Researcher: A lysine in a loop stands out at this site, beside a largely hydrophobic stretch of helix and strand. The target is a HIT family protein from Bacillaceae: METCIFCEIIHKKAEAYIIYENELVCCFLDKFPINKGHVLVVPKKHYQEFSEVDGKSLNEVILISQKVAISLENLLNTDGITIMQENGIFKDVEHYHMHIIPRFKGDGFSW

The starting binder is a nanobody, numbered sequentially along its chain: DVQLVESGGGLVQPGGSLRLSCAASESISKYYLMAWYRQGPGEQRELVAVIFNDDSTNYADSVKGRFTISRDNAKNMVYLLMSNLRPEDTAVYYCNRGLLGPWGQGTQVTVSS

Here is the predicted structure of the unmutated complex.
């Protein structure tokens, strides 16, 4: 979509810290992280809602999210990882994405 | 399409020191992190050290106090200074700018009497 910032990042039209990508997904740092190392796992195809994502892309998002979470635990010596997604009016960007959020004791995050 | 080339490995006696170098083909100042990993014979690749774009660092427990990661943005180099080396540090060492690869050839470190 010509107005989607995530599509622009995926197509290298906007800057981001891309830390992994393959044929189906792109992983980059959230611009406004909840905690250090907050990564977004994003399908390269533009889907607005979780319910619209094709099975192959959905499987890749979840598998890569797992690998990202494991890597962040090691890199940041985390106390935990929060994996979450929002849909509907609560998304800040209309391109489906999974949040991988490093967690630390006392970090103040609540949902 | 970024190229990372590891060097500086070799044979060293226990208690010795080595400095590993990682040369990047583009500016490392634009990377979120740079990290060193290692893989011993028959072992899984493991994180050794990481330096983030804000210069904060983290280390595996097995190397804390003995290894130091650093970078030189002007030279596009990342370093791993290894001191008080032990036989258990014997491995191929890899540098990386992301979480999941890709991996280069690495540089062999062998700690043996």
């Amino acid at each position: 979509m010509e107005t989607c910032i995530f599509c622009e990042i995926i197509h290298k039209k906007a800057e981001a810290y891309i830390i992994y990508e393959n044929e189906l997904v792109c992983c980059f740092l959230d611009k406004f992280p909840i905690n250090k190392g907050h990564v977004l796992v994003v399908p390269k195809k533009h889907y607005q809602e979780f319910s619209e994502v094709d099975g192959k892309s959905l499987n890749e998002v979840i598998l890569i999210s797992q690998k990202v979470a494991i890597s962040l635990e090691n890199l940041l010596n985390t106390d935990g990882i929060t994996i979450m997604q929002e849909n509907g009016i609560f998304k800040d960007v209309e391109h489906y994405h999974m949040h991988i959020i490093p967690r630390f004791k006392g970090d103040g995050f609540s949902w | 399409d970024v190229q990372l080339v590891e060097s500086g490995g070799g044979l060293v006696q226990p208690g010795g020191s080595l400095r590993l170098s990682c040369a990047a083909s583009e500016s490392i100042s634009k990377y979120y992190l740079m990290a060193w990993y290692r893989q011993g014979p028959g072992e899984q690749r493991e994180l050794v050290a990481v330096i983030f774009n804000d210069d904060s660092t983290n280390y595996a427990d097995s190397v804390k106090g003995r290894f130091t990661i650093s970078r030189d943005n002007a030279k596009n180099m990342v370093y791993l200074l290894m001191s008080n080396l032990r036989p258990e540090d014997t491995a191929v060492y890899y540098c990386n700018r992301g979480l999941l690869g890709p991996w280069g050839q690495g540089t062999q470190v062998t700690v043996s009497s």

Modeller: That lysine is the target's K36. Every structure and change in binding here is computed, not measured. Each round mutates the current lead, initially this nanobody, and is compared with it.

Researcher: Please excuse the basic question, but what do D54S and N58D do to affinity?

Modeller: Reduce it sharply, by prediction. In CDR2, D54 forms a salt bridge with target K36, and N58 hydrogen-bonds to the target's L75 backbone. The variant has no reliable placement, and either loss could be responsible.

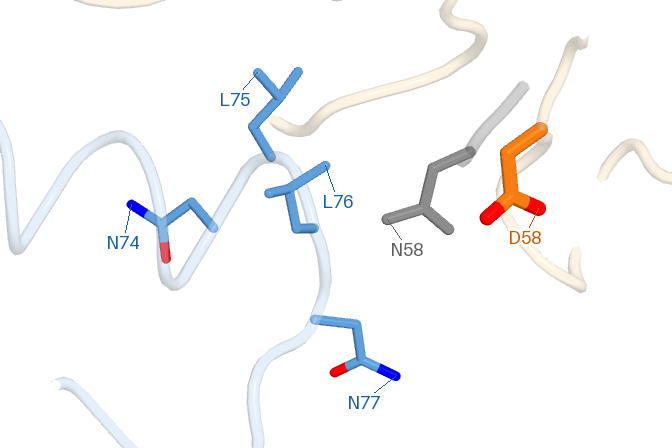
N58D near target N74 to N77, with the old side chain gray, the new one orange and target residues blue. In every panel, a dashed line is a polar contact in that particular model; some don't hold up in repeat predictions, and the text doesn't count them.

Researcher: Do V50M and N58I leave binding unchanged?

Modeller: No, predicted binding drops steeply. V50, in CDR2, rests against target L75. Methionine might crowd that spot, while isoleucine lacks N58's hydrogen-bonding amide, but the complex is too uncertain to say.

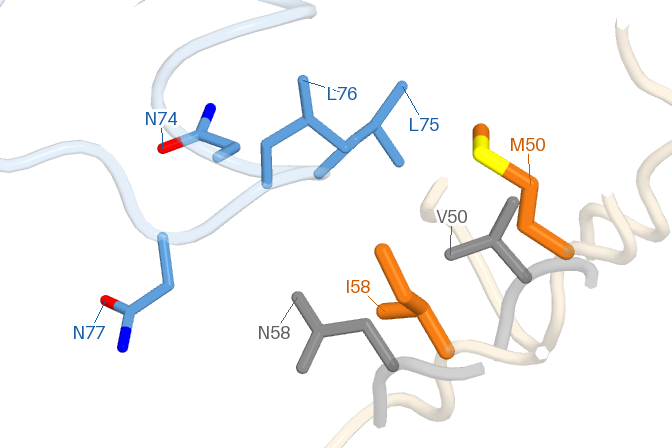
V50M and N58I beside target L75 and L76.

Researcher: Is the variant with D54G and L100I a stronger binder?

Modeller: No, it is predicted to be far weaker, with no dependable pose. Glycine removes the charge facing target K36, and isoleucine reshapes a CDR3 side chain lying against target Y20 and K67. Their effects cannot be separated.

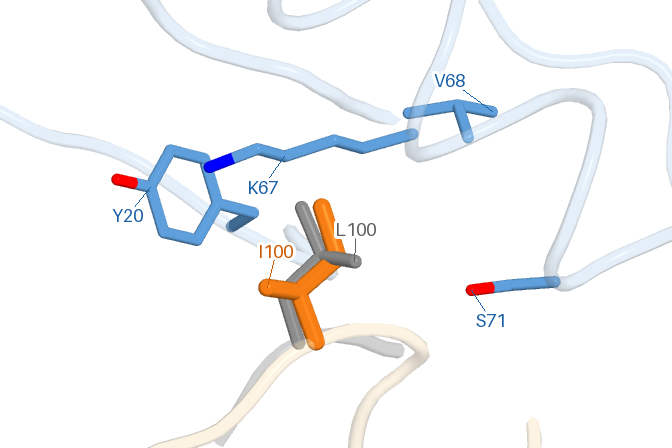
L100I near target Y20 and K67.

Researcher: What do Y32G and N53D do to affinity?

Modeller: Greatly reduce it in the model. Y32, in CDR1, contacts target Y17, L29 and G37 and hydrogen-bonds to G37's backbone; N53, in CDR2, hydrogen-bonds to that same Y17. With the ring gone and a charge added, no convincing complex emerges.

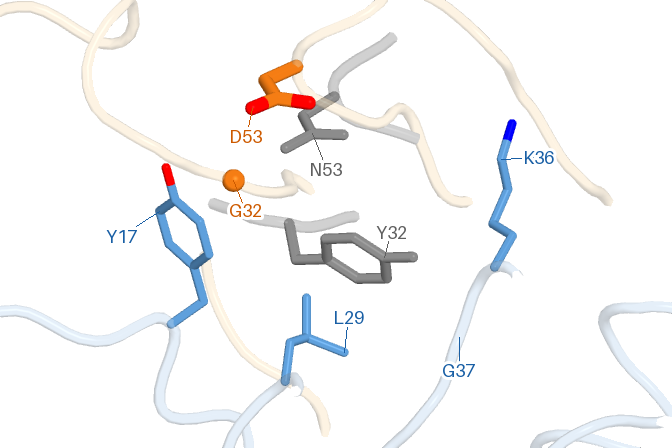
Y32G and N53D near target Y17, L29 and G37.

Researcher: Does N58G alone leave binding unchanged?

Modeller: No, computed binding falls a long way, and the pose becomes uncertain. Glycine has no side chain to reach the target's L75 backbone, which suggests that hydrogen bond matters.

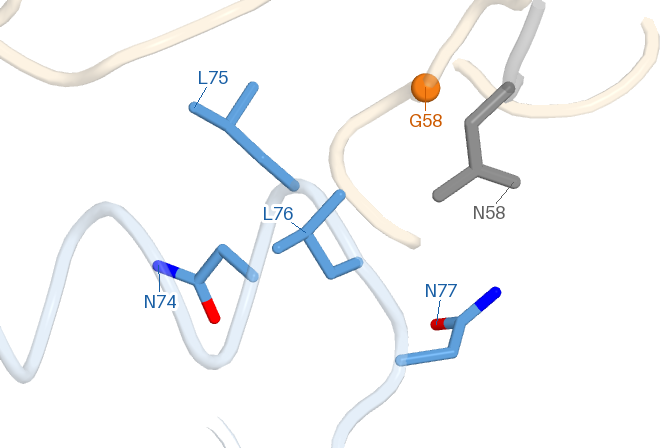
N58G beside target N74 to N77.

Researcher: Do L33V and F52Y make a stronger binder?

Modeller: No, a much weaker one is predicted, without a trustworthy placement. L33, in CDR1, only grazes target L75, whereas F52, in CDR2, nestles against target K36, L75 and L76. Either the shorter side chain or the added hydroxyl could be the cause.

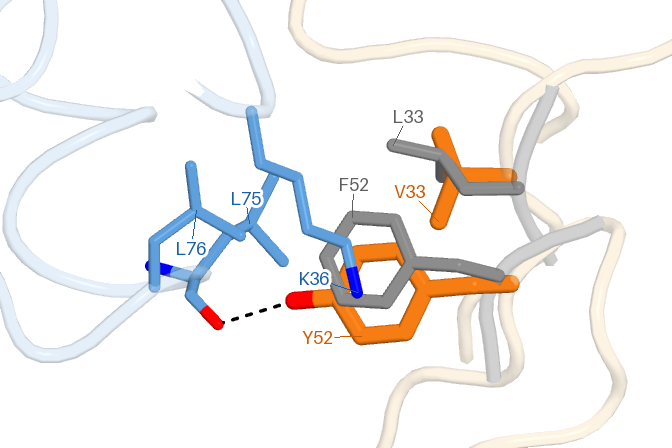
L33V and F52Y near target K36, L75 and L76.

Researcher: What happens to affinity with N53S and L99I?

Modeller: Predicted affinity rises, and this becomes the current lead. S53 gives up the hydrogen bond to target Y17. In CDR3, I99 keeps leucine's contacts with target I19, V68 and S71, loses L72 and L75, and gains a backbone-to-backbone hydrogen bond with I19. Binder R97 also bonds to target Y17 through a backbone hydrogen bond, and binder Y32 reaches target K36. Isoleucine favors extended backbones, which may suit pairing with a strand, though neither mutation is tested alone.

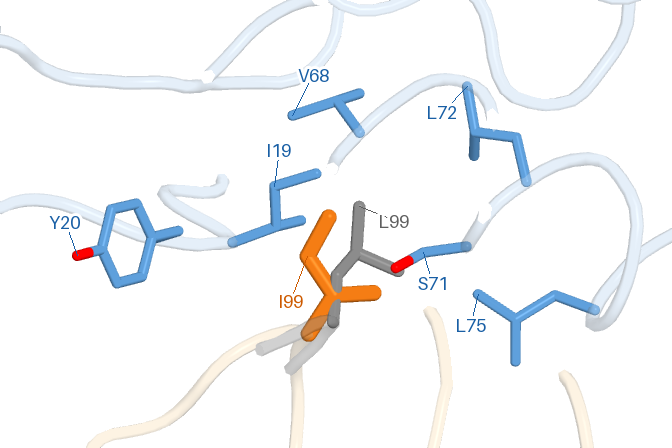
L99I among target I19, V68, S71 and L75.

Researcher: Do Y32D and L100W leave binding unchanged?

Modeller: No, modelled binding goes far down, with no credible pose. Aspartate replaces the ring against target Y17, L29 and K36 with a small charged group, and tryptophan adds bulk where L100 meets target Y20 and K67. Both could hurt.

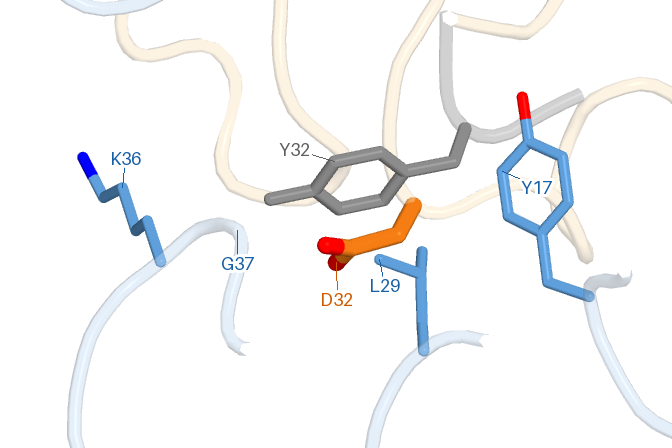
Y32D near target Y17, L29, K36 and G37.

Researcher: Is the variant with Y31R and I99T stronger?

Modeller: No, far weaker by prediction, and its position is unresolved. Y31, in CDR1, leans on target Y17, and arginine removes that ring. Threonine keeps I99's branching but brings a hydroxyl toward the target's nonpolar I19 and V68, possibly a poor match.

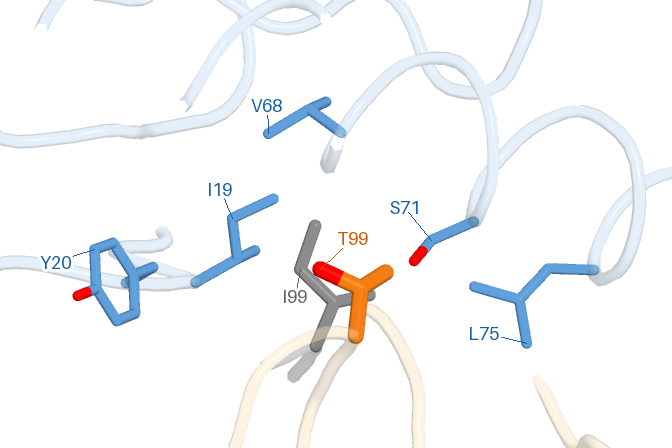
I99T near target I19, V68 and S71.

Researcher: What do S56R and L100E do to affinity?

Modeller: Reduce it, in the prediction. S56, in CDR2, hydrogen-bonds to target K36; arginine instead puts a like charge beside it, probably causing repulsion. E100 still touches target Y20 but loses K67, despite their opposite charges. Either change may contribute.

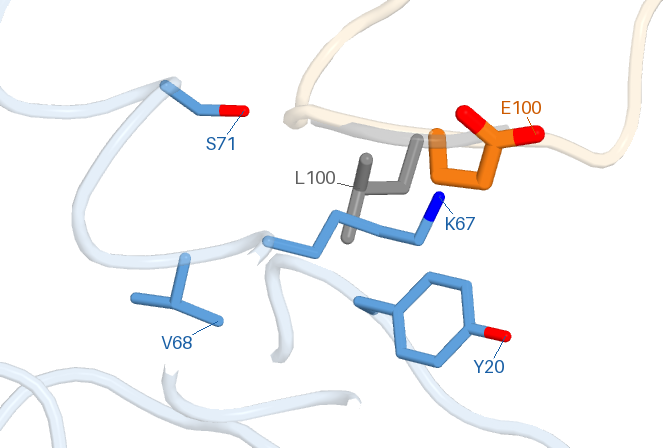
L100E near target Y20 and K67.

Researcher: Do S56D and G98M leave binding unchanged?

Modeller: No, predicted binding goes up, and both join the current lead. D56 turns the hydrogen bond with target K36 into a salt bridge. In CDR3, M98 lies against target I19, which glycine only brushes. Binder L33 settles onto target L75, while the recently gained Y32 and R97 contacts disappear. Charge pairing and hydrophobic packing could both be helping.

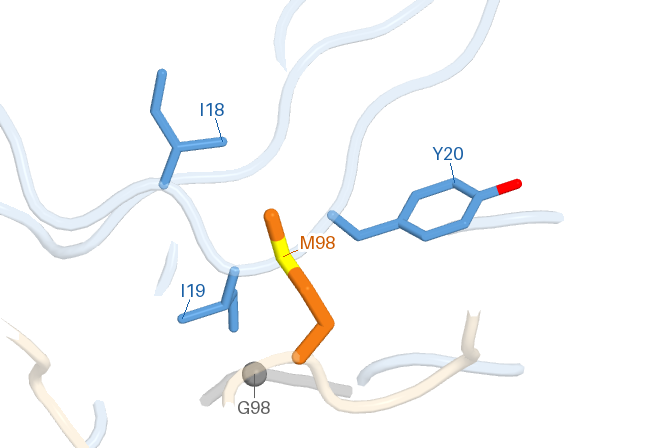
G98M beside target I18, I19 and Y20.

Researcher: Does Y32Q give a stronger binder?

Modeller: No, it is computed to be much weaker, with no settled pose. Glutamine can hydrogen-bond, but presumably cannot replace tyrosine's broad face against target Y17 and L29 or its reach to G37.

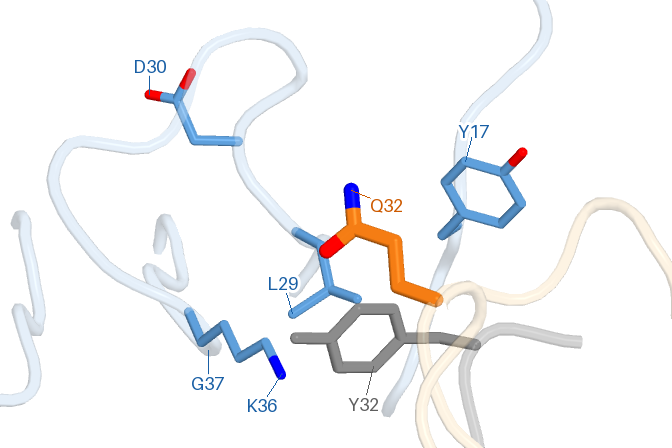
Y32Q near target Y17, L29 and G37.

Researcher: What does F52Y do by itself?

Modeller: It cuts predicted affinity severely and leaves the placement doubtful. Only a hydroxyl is added, so the space between target K36, L75 and L76 seems too tight or too nonpolar for it.

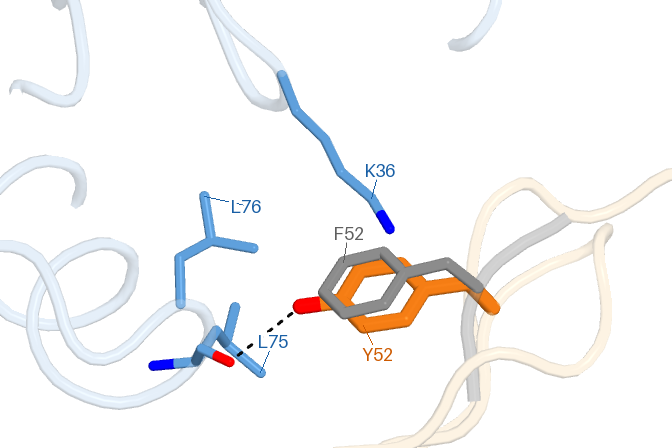
F52Y beside target K36, L75 and L76.

Researcher: Does Y32H leave binding unchanged?

Modeller: No, expected binding plunges, and no reliable complex forms in the model. Histidine is aromatic but shorter and more polar. As with the other replacements, it probably cannot both cover target Y17 and L29 and bond to G37's backbone.

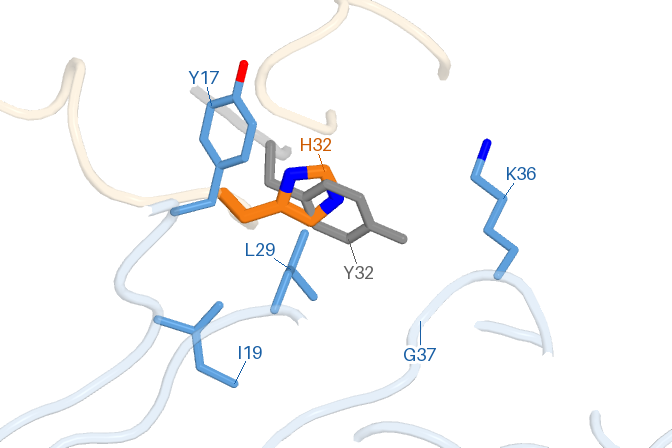
Y32H near target Y17, L29 and G37.

Researcher: Is the L33Y variant a stronger binder?

Modeller: Yes, predicted stronger, so it becomes the current lead. Leucine touches target L75, while tyrosine spans both L75 and I19, plausibly burying more hydrophobic surface. Binder Y32 adds packing against target G37, and binder I99 against target Y20. The gain comes despite N58 losing hydrogen bonds to target N77 and the N74 backbone.

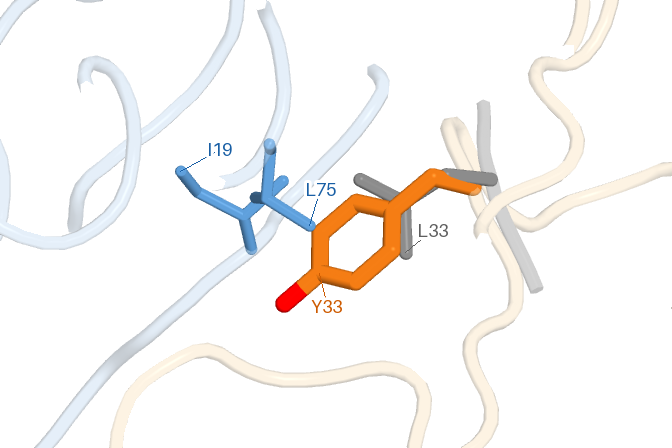
L33Y with target I19 and L75.

Researcher: What does S29K do to affinity?

Modeller: Leaves it about the same, by prediction, so the lead keeps serine. Both residues at this CDR1 position only skim target Y17, so there is probably little to gain or lose.

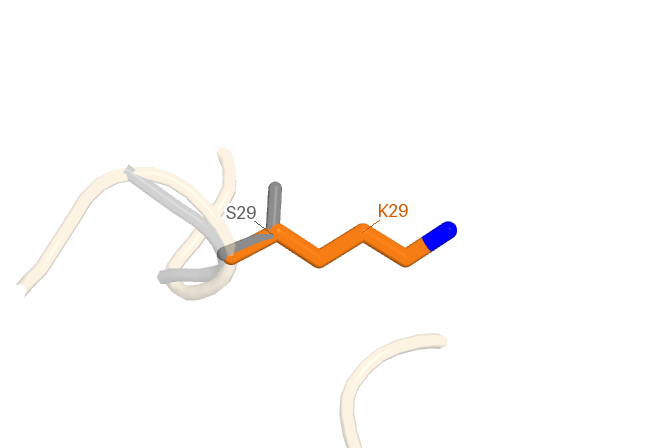
S29K, with no target residue close enough to be drawn.

Researcher: Does N58I alone leave binding unchanged?

Modeller: No, predicted binding falls heavily. Isoleucine touches target L76 but loses the hydrogen bond to L75's backbone. Like glycine and charged aspartate, it lacks asparagine's side-chain donor, the likely common problem.

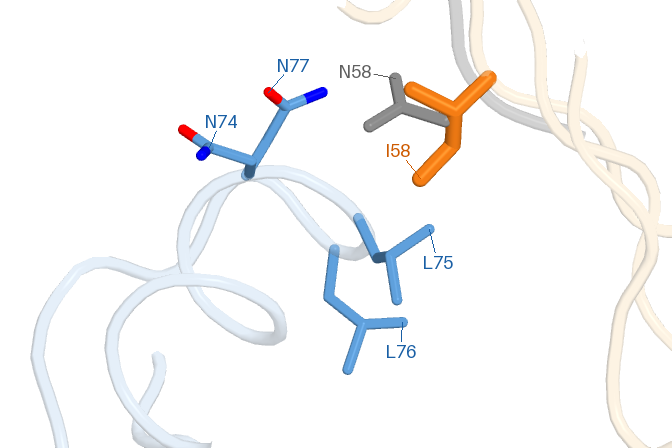
N58I beside target L75 and L76.

Researcher: Which design is best overall?

Modeller: The one carrying L33Y, N53S, S56D, G98M and L99I. It is predicted to bind far better than the start, with a confidently modelled interface: DVQLVESGGGLVQPGGSLRLSCAASESISKYYYMAWYRQGPGEQRELVAVIFSDDDTNYADSVKGRFTISRDNAKNMVYLLMSNLRPEDTAVYYCNRMILGPWGQGTQVTVSS

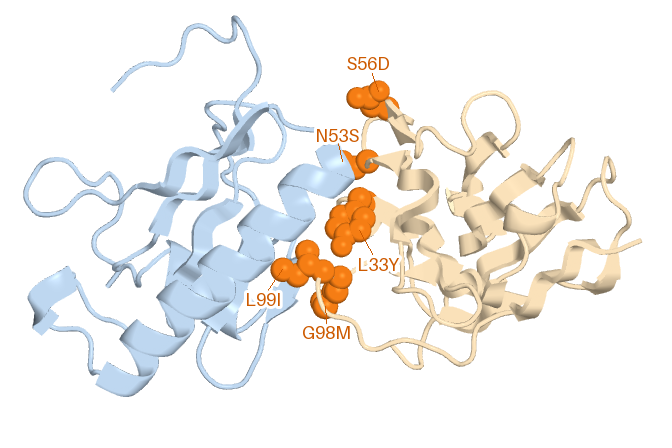
The whole final complex, with the target pale blue, the binder pale orange and side chains that differ from the start as orange spheres.

Researcher: What does this target want from a binder?

Modeller: The predictions favor tyrosine at binder position 32, covering target Y17 and L29 and bonding to G37's backbone. Around target L75, they favor phenylalanine at 52, asparagine at 58 for its backbone hydrogen bond, and tyrosine at 33, which also reaches target I19. Single mutations support each of these.

With less certainty, because the mutations come in pairs, they favor aspartates at 54 and 56 facing target K36, and hydrophobic M98, I99 and L100 along target I19, Y20 and the neighboring helix, with I99 pairing backbones with I19.

They argue against smaller residues at 32, a hydroxyl at 52 and losing the amide at 58, and more tentatively against positive charge near target K36 or polar side chains at 99 and 100.